Student: The target is an ExbD/TolR family protein from Ferrovum.

Target sequence: TGVASKMPKSSTTTALEPPKVLVNVDDEGDITVEGQKLTAEALTVRLKAQGDPDKVVVTIAGEKTTSLQSMMKVMDACRQAGIAQIGLAAHATEEAH

Starting antibody Fv, numbered sequentially along each chain: VH: QVQLQQSGAELARPGASVKLSCKASGYTFTLSMINWVKQRTGQGLEWIGEIIPILGTTYYNEKFKGKATLTADKSSSTAYMQLSSLTSEDSAVYFCTRLDYDFEPPSFAIDYWGQGTLVTVSA VL: QAVVTQESALTTSPGETVTLTCRSSTGAVGGRHYANWVQEKPDHLFTGLIGGTSNRIPGVPARFSGSLIGDKAALTITGAQTEDEAIYFCALISGFRSVFGGGTKLTVL

This is the structural model for those sequences.
């Protein structure tokens, strides 16, 4: 996947990599995780169920034409779940909004 | 240059309401969040809450729920905070701040502050 | 609720290096927090210094740096100057919540 390369990593940890959740947002604002379409509210619930929010890493993958509003809505849903580590997918290396 | 210009001092009586404004310039208002902070004389800072202008979403410190109401007007790049049912405990300087989010590396920064608005509540 | 604790006061001299720290009651300051440092000078003049734990805000002098030291966030002033005499607040951001520390009064003699 092209998204994990921009995520912060704990360089002092010898344990397994932290859990990663890839959240896809298309240009219509539809949110999917592992192929399942979710509302922003359902995304928050799903992220709370991932376990310790301090150890969950979320990567948000938008498309070139995904609106700022859609990206901010997903970022906000992650914040509501208490997720601290929220990154942008690798296609942000192309042309970001 | 980023600037947050706050409205002038308020003198109010107990039980009244006041509405403070925070006009943003020098950046795209909808790309960041606005937070509000209270400072009583000789005391530290208390976070009141946040508004996300592009979404209209608000978050409040539990201590200020029912006391503060945050709104924003995207067309004028202005955030507002209404304080209701004022008491002497509400006498303070109130600041708006910009909370900026960056994806690379992921971070939240309280980077720019308004000049503060003094609210004095006296009988 | 989380309590953010800072030294109440520190004294340094011009040219010296001083480090201010910021601790959370809920555990180590780290990947769960975005530590911020803000300077207050008289009359309620607040200036953001550091965001995202280590990112210097544009226009802030290079002598200010942010880091993690052990389980705390830290603000280091390398080569303190007399104009650095001020109150320094730490703010820890976790999720949508921000919690301010009590502030450290830095005296430069």
């Amino acid at each position: 996947t092209g998204v994990a390369s921009k995520m912060p990593k704990s360089s002092t940890t010898t344990a397994l990599e932290p859990p990663k959740v890839l959240v896809n947002v298309d240009d219509e604002g539809d949110i999917t995780v592992e192929g399942q379409k979710l509302t922003a509210e359902a995304l928050t619930v799903r992220l709370k169920a991932q376990g310790d929010p301090d150890k969950v890493v979320v990567t948000i993958a938008g498309e070139k034409t995904t609106s700022l509003q859609s990206m901010m809505k997903v970022m906000d849903a992650c914040r509501q779940a208490g997720i601290a580590q929220i990154g942008l997918a690798a296609h942000a290396t192309e042309e970001a909004h | 240059q980023v600037q947050l210009q706050q409205s002038g001092a308020e003198l109010a009586r107990p039980g009244a309401s006041v509405k403070l404004s925070c006009k943003a310039s020098g950046y795209t208002f909808t790309l960041s969040m606005i937070n509000w902070v209270k400072q009583r004389t000789g005391q530290g800072l208390e976070w009141i809450g946040e508004i996300i202008p592009i979404l209209g979403t608000t978050y409040y410190n539990e201590k200020f729920k029912g006391k503060a109401t945050l709104t924003a007007d995207k067309s004028s790049s202005t955030a507002y905070m209404q304080l209701s049912s004022l008491t002497s405990e509400d006498s303070a300087v109130y600041f708006c701040t910009r909370l900026d989010y960056d994806f690379e590396p992921p971070s939240f920064a309280i980077d720019y502050w308004g000049q503060g608005t003094l609210v004095t509540v006296s009988a | 609720q989380a309590v953010v604790t800072q030294e109440s006061a520190l004294t340094t001299s011009p040219g010296e290096t001083v480090t201010l720290t910021c601790r959370s009651s809920t555990g180590a300051v780290g990947g769960r927090h975005y530590a911020n440092w803000v300077q207050e000078k008289p009359d309620h003049l607040f200036t953001g210094l550091i965001g995202g734990t280590s990112n210097r805000i544009p226009g802030v002098p290079a002598r200010f740096s942010g880091s993690l030291i052990g389980d705390k966030a830290a603000l280091t002033i390398t080569g303190a100057q007399t104009e650095d005499e001020a109150i320094y607040f730490c703010a820890l951001i976790s999720g949508f919540r921000s919690v301010f520390g009590g502030g450290t009064k830095l005296t430069v003699l």

Tutor: Every structure and binding outcome here is computed rather than measured.

Student: The first variant has VH I54W and T57K with VL Y34W. Ile54 rests on target Leu68, Gln69 and Met72, Thr57 grazes Asp76, and Tyr34 hydrogen-bonds to the Ala84 backbone. What happens?

Tutor: The modelled interface deteriorates sharply, with no reliable pose. The tryptophans may be too bulky. The start remains our reference, the design to beat.

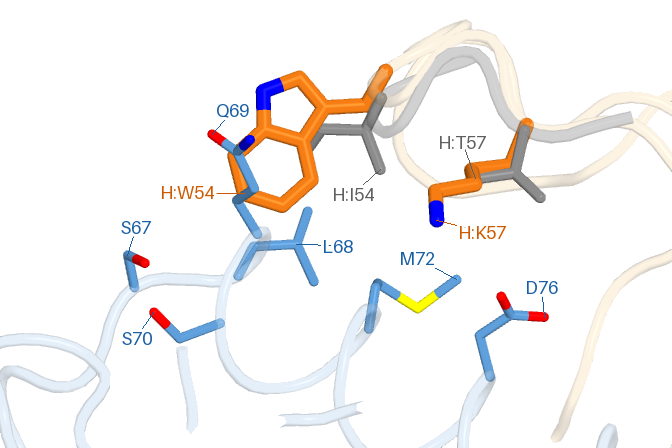
VH I54W and T57K overlaid on the earlier pose near target Leu68, Met72 and Asp76, with old side chains gray, new ones orange and target residues blue. Each close-up shows one of several predicted models, with close polar atoms joined by dashes; the description keeps to bonds found in a majority of the models.

Student: What about VH L31N and M33F with VL I93Q? Leu31 touches target Leu68, Met33 touches Met75, and Ile93 has no steady partner.

Tutor: The modelled interface improves greatly, and this becomes the reference. In a shifted pose, Phe33 lies against target Met72 and Arg79, Asn31 only brushes Leu68, and Gln93 stays unengaged. VH Phe103 leaves target Leu88. The ring plausibly offers a broad surface for the long methionine and arginine side chains, though its contribution isn't isolated.

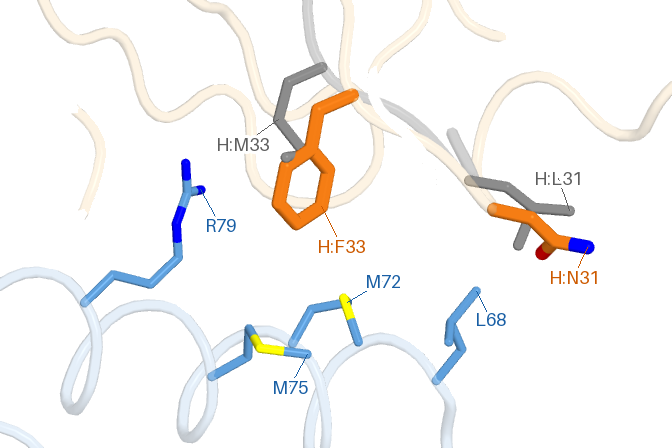
VH M33F and L31N beside target Leu68, Met72, Met75 and Arg79.

Student: And VH T30M, E50W and Y101I? Thr30 grazes target Leu68, Glu50 forms a salt bridge with Arg79, and Tyr101 contacts Met72, Met75 and Leu88.

Tutor: There is a large deterioration, and the model cannot place the antibody confidently. Losing both a charge pair and aromatic packing could explain it.

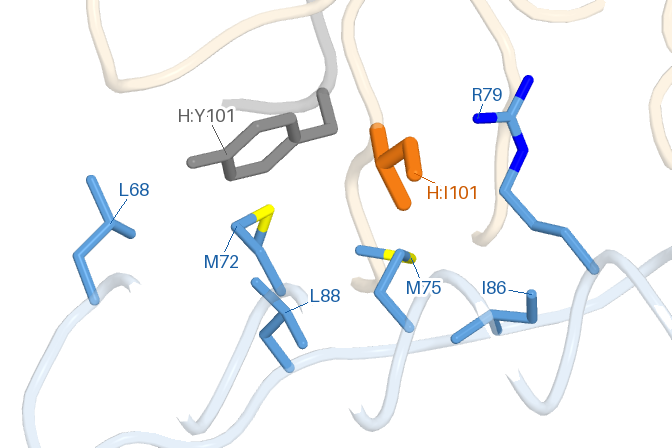
VH Y101I overlaid on the earlier pose near target Met72, Met75 and Leu88.

Student: Suppose those same threonine and tyrosine residues change through VH T30W and Y101V, alongside VL G95Q? Gly95 skims target Arg79, Gly82 and Ile83.

Tutor: The modelled interface deteriorates markedly. The pose moves, and Val101 keeps both target methionines but misses Leu88, perhaps for lack of reach. Trp30 and Gln95 make only glancing contacts.

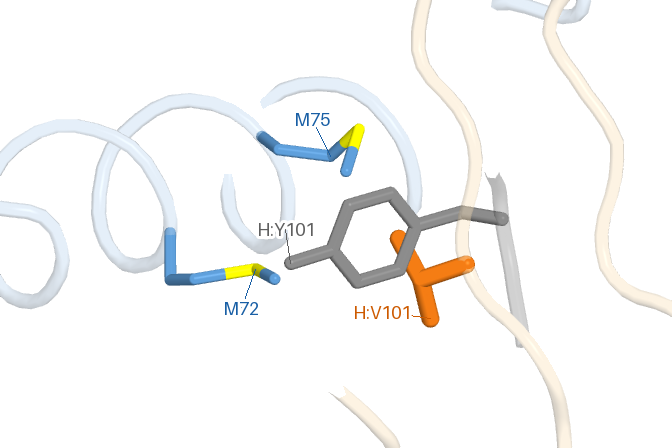
VH Y101V near target Met72 and Met75, with the old binder overlaid on the new pose.

Student: How do VH F33Y and L55M with VL G95A fare? Phe33 sits against target Met72 and Arg79, Leu55 against Met72 and Lys73, and Gly95 just reaches Arg79.

Tutor: They make the modelled interface much worse. Ala95 gains a backbone hydrogen bond with target Arg79, but Tyr33 loses that arginine and Met55 trades Met72 for Asp76. VH Tyr59 also loses its hydrogen bond to target Gln80. The rearrangement seems to cost more than it gains.

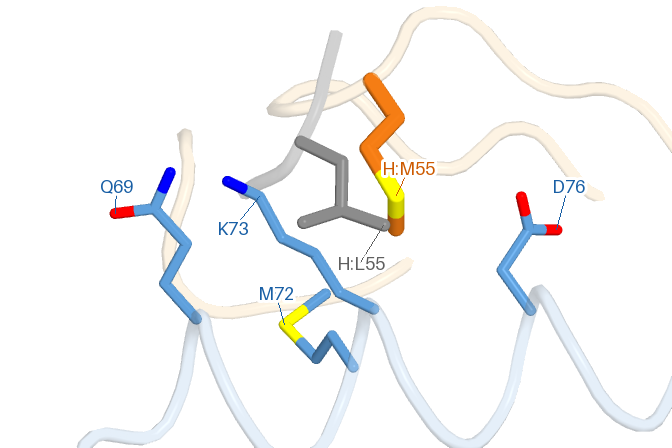
VH L55M beside target Met72, Lys73 and Asp76.

Student: What if VH F33M restores methionine where the ring meets target Met72 and Arg79, with VL G31T and Q93R? Gly31 brushes target Asp54 and Ala84, while Gln93 is unengaged.

Tutor: The modelled interface deteriorates severely, leaving no trustworthy pose. Met33 allowed a pose at the start, so it is probably not the whole explanation.

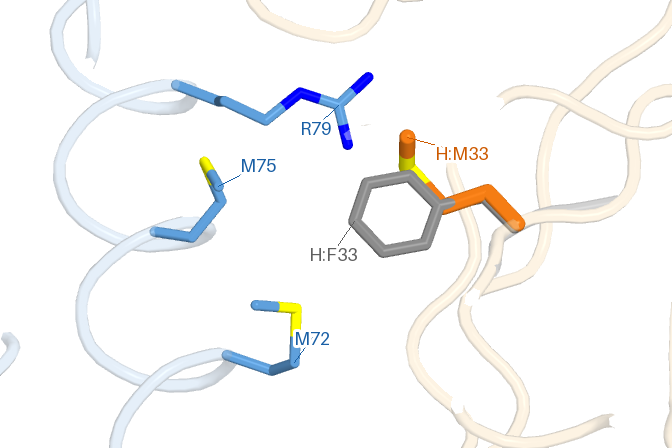
VH F33M overlaid on the earlier pose near target Met72, Met75 and Arg79.

Student: Consider VH N31L, L55K and L99V. Asn31 grazes target Leu68, Leu55 contacts Met72 and Lys73, and Leu99 skims Arg79.

Tutor: A steep deterioration follows, without a dependable pose. Lys55 would put positive charge beside target Lys73, which may repel it.

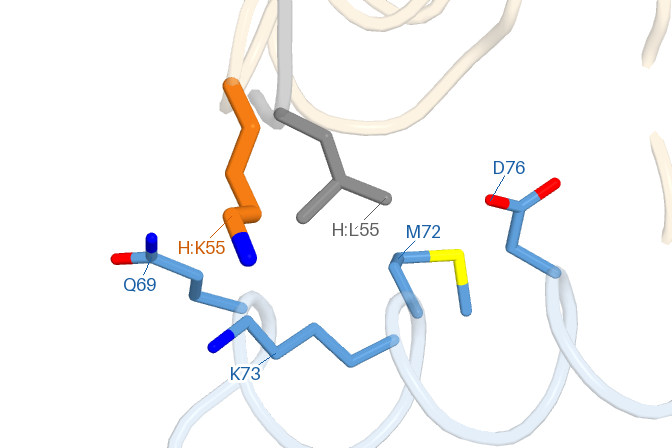
VH L55K overlaid on the earlier pose near target Met72 and Lys73.

Student: And VH E50I, I52V and P106A? Glu50 pairs with target Arg79, Ile52 touches Asp76, and Pro106 touches Gly87.

Tutor: The modelled interface is far poorer, and its placement uncertain. Isoleucine cannot replace the salt bridge, and the two smaller side chains may leave gaps.

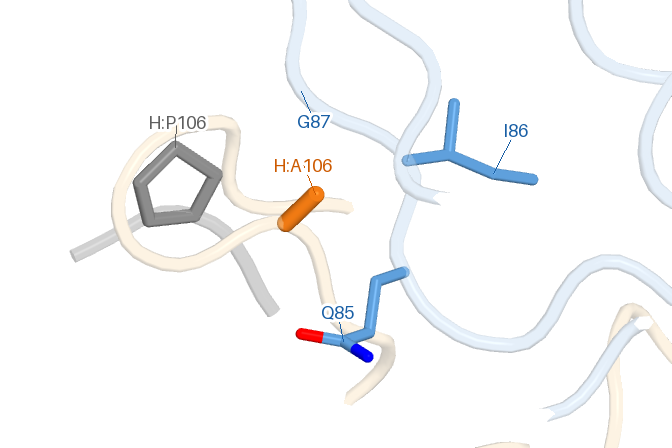
VH P106A overlaid on the earlier pose near target Gln85, Ile86 and Gly87.

Student: What about VH N31D, I54N and L55M? Asn31 brushes target Leu68, Ile54 covers Leu68, Gln69 and Met72, and Leu55 meets Met72 and Lys73.

Tutor: The modelled interface deteriorates greatly. Asp31 and Asn54 both hydrogen-bond to target Gln69, but VH positions 54, 55 and 101 all lose their packing against target Met72 as the pose shifts. Polar contacts apparently don't compensate for that hydrophobic cover.

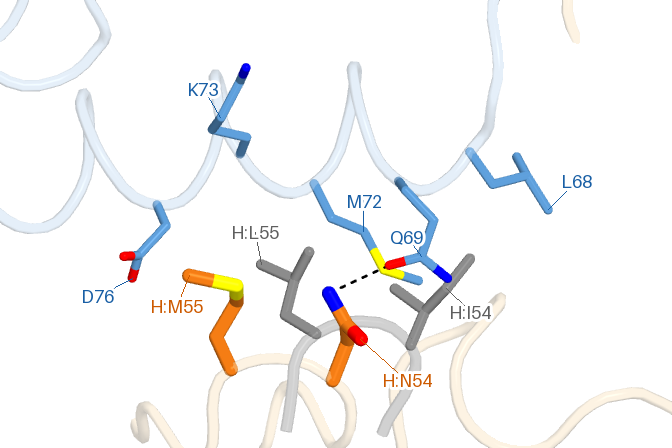
VH L55M and I54N beside target Gln69, Met72 and Asp76.

Student: Take VH E50K with VL Y34D and G95R. Glu50 pairs with target Arg79, Tyr34 rests on Ala84, and Gly95 skims Arg79, Gly82 and Ile83.

Tutor: No convincing pose emerges, a major deterioration. Two new positive charges near target Arg79 probably replace attraction with repulsion.

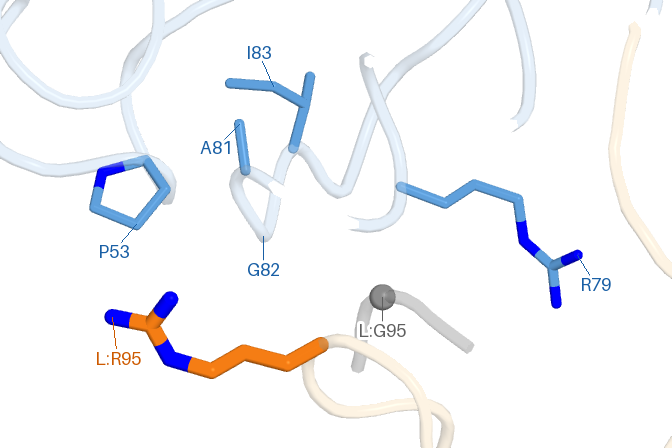
VL G95R overlaid on the earlier pose near target Arg79, Gly82 and Ile83.

Student: How about VH E50Y, I54T and F108L? Glu50 bridges to target Arg79, Ile54 covers Leu68, Gln69 and Met72, and Phe108 contacts Met75 and Arg79.

Tutor: The modelled interface deteriorates heavily, and its contacts cannot be trusted. The missing charge and reduced hydrophobic surface are both plausible causes.

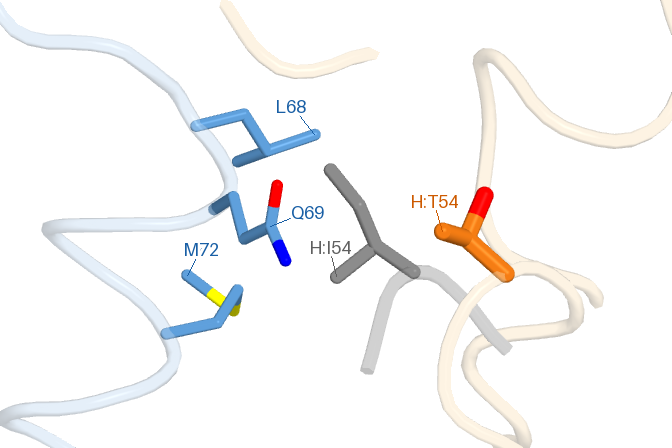
VH I54T beside target Leu68, Gln69 and Met72.

Student: And VH F108P with VL G31A and F96Y? Phe108 contacts target Met75 and Arg79, Gly31 brushes Asp54 and Ala84, and Phe96 lies against Arg79 and Gln80.

Tutor: The modelled interface improves, making this the reference. Pro108 has no steady contact, Ala31 still only brushes the target, and Tyr96 keeps Gln80. As the pose shifts, VH Pro105 gains target Gln85 and VL Arg32 gains Pro53 and Ile83, while VH Tyr101 loses Met72 and Leu88. Proline may reshape the VH CDR3 loop, but no single mutation can take the credit.

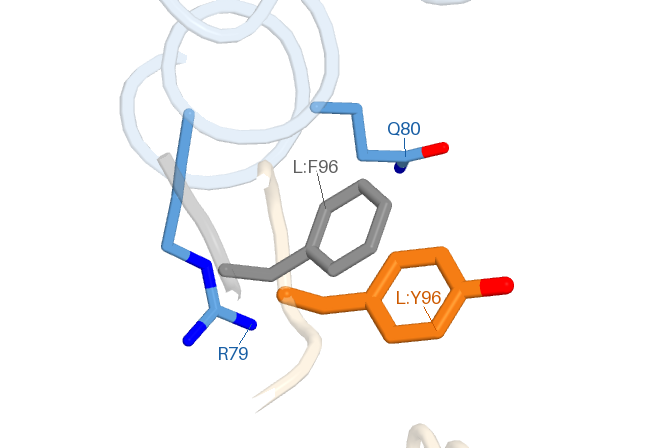
VL F96Y beside target Arg79 and Gln80.

Student: What of VH I54L and P108F with VL H33Y? Of the old residues, only Ile54 steadily touches the target, at Leu68, Gln69 and Met72.

Tutor: The modelled interface deteriorates sharply. Leu54 keeps those partners, Phe108 reaches target Arg79, and VL Tyr33 is unengaged. However, the contacts just gained by VH Pro105 and VL Arg32 vanish, which fits the idea that Pro108 supports that pose.

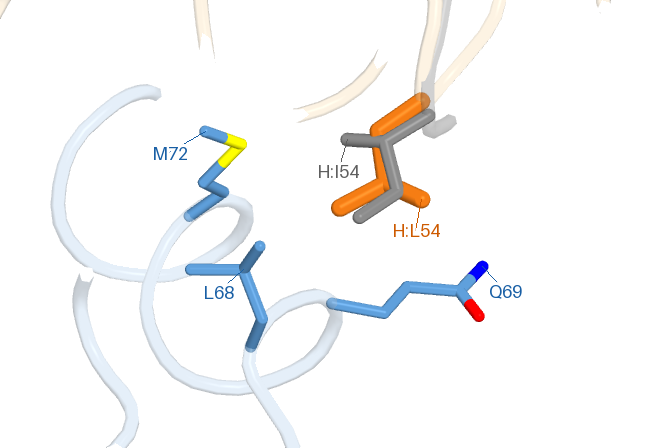
VH I54L beside target Leu68, Gln69 and Met72.

Student: Consider VH F103M and P105M with VL G95A. Phe103 grazes target Lys6, Pro105 rests on Gln85, and Gly95 skims Arg79 and Gln80.

Tutor: The result is a much worse modelled interface. Met103 finds target Leu88 and Ala95 finds Gly82, but Met105 disengages. VL Tyr34 also loses hydrogen bonds to the target backbone at Ala84 and Gln85, which may outweigh the new packing.

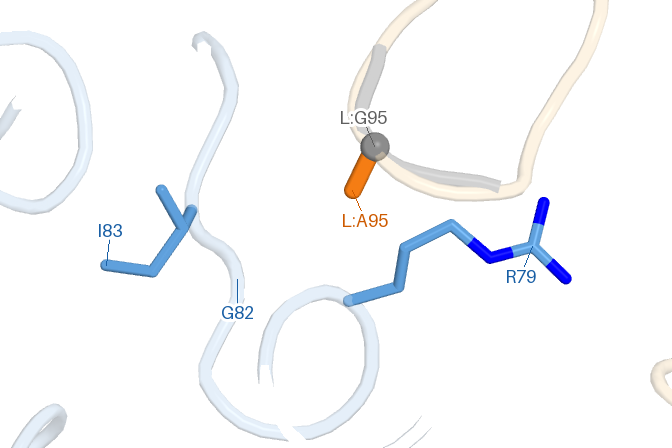
VL G95A near target Arg79, Gly82 and Ile83, with the old binder overlaid on the new pose.

Student: How do VH Y59F, Y101F and F103I fare? Tyr59 hydrogen-bonds to target Asp76 and Gln80, Tyr101 now contacts Val3 and Met75, and Phe103 grazes Lys6.

Tutor: The modelled interface deteriorates severely, with no reliable placement. Phe59 lacks the hydroxyl for those hydrogen bonds, a likely contributor.

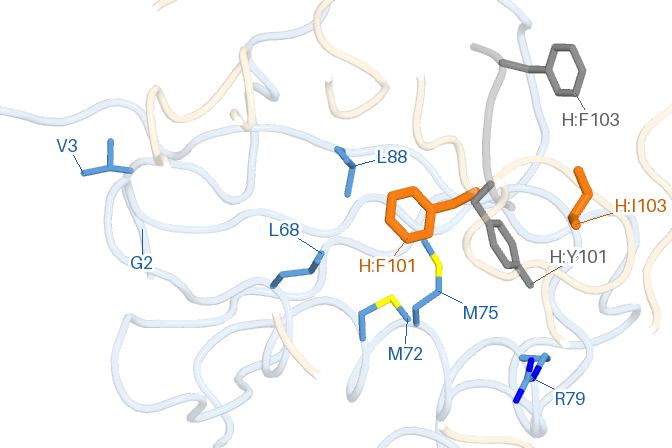
VH Y101F and F103I near target Val3, Met75 and Leu88.

Student: And VH T30I and F33V with VL G95S? Thr30 brushes target Leu68 and Met72, Phe33 lies against Met72 and Arg79, and Gly95 skims Arg79 and Gln80.

Tutor: The deterioration is large, and the predicted pose uncertain. Valine may be too short to span the ring's two partners.

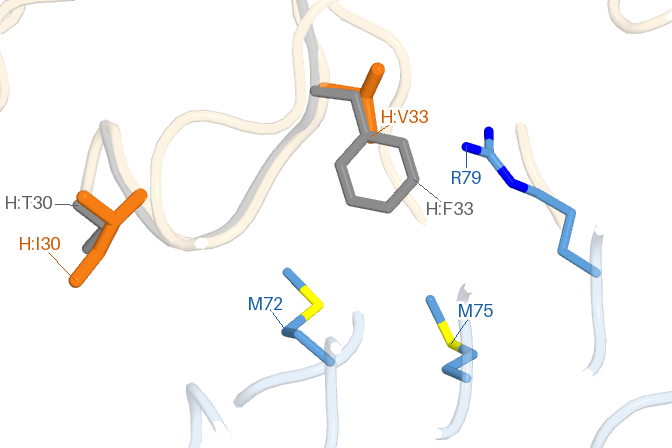
VH F33V and T30I overlaid on the earlier pose near target Met72, Met75 and Arg79.

Student: What about VH F33Q and I54L with VL G95N? Phe33 and Gly95 have those same partners, and Ile54 covers target Leu68, Gln69 and Met72.

Tutor: The modelled interface deteriorates greatly, without a credible pose. Glutamine may poorly replace the ring, and asparagine may crowd the glycine's site.

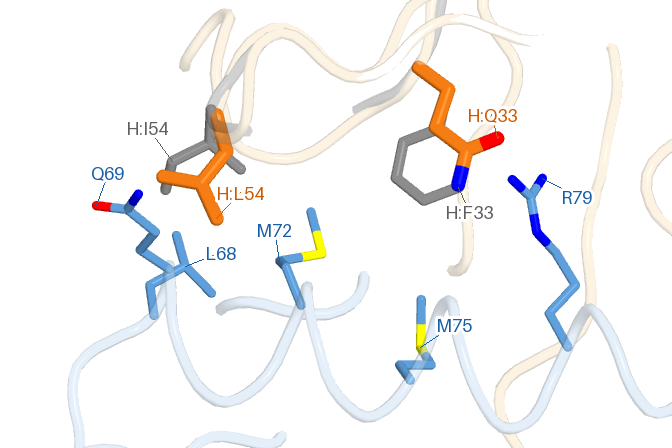
VH I54L and F33Q overlaid on the earlier pose near target Leu68, Met72 and Arg79.

Student: Which design comes out best?

Tutor: The one carrying VH L31N, M33F and F108P with VL G31A, I93Q and F96Y. Its interface is confidently predicted and far improved over the start.

Final sequence: VH: QVQLQQSGAELARPGASVKLSCKASGYTFTNSFINWVKQRTGQGLEWIGEIIPILGTTYYNEKFKGKATLTADKSSSTAYMQLSSLTSEDSAVYFCTRLDYDFEPPSPAIDYWGQGTLVTVSA VL: QAVVTQESALTTSPGETVTLTCRSSTGAVGARHYANWVQEKPDHLFTGLIGGTSNRIPGVPARFSGSLIGDKAALTITGAQTEDEAIYFCALQSGYRSVFGGGTKLTVL

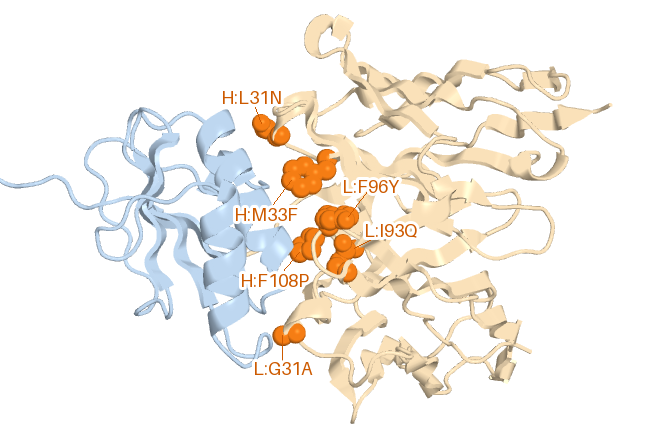
The final complex, with the target pale blue, the binder pale orange and mutated side chains as orange spheres.

Student: So what does this target want from a binder?

Tutor: Along the target helix, the predictions favor hydrophobic cover around Met72 from VH Phe33, Ile54 and Leu55, with VH Tyr101 on Met75. They favor an acid, VH Glu50, opposite target Arg79, and a hydroxyl-bearing ring, VH Tyr59, at Asp76 and Gln80.

Beside the helix, they favor positive VL Arg32 at target Asp54, VL Tyr34 hydrogen-bonding to the target backbone from Ile83 to Gln85, and compact VH Pro105 and Pro106 on target Gln85 and Leu88. VH Pro108 may help indirectly.

They argue against removing the VH Glu50 charge, making the hydrophobic patch polar or enlarging VL Gly95. Since mutations always come in groups, each of these preferences is an inference.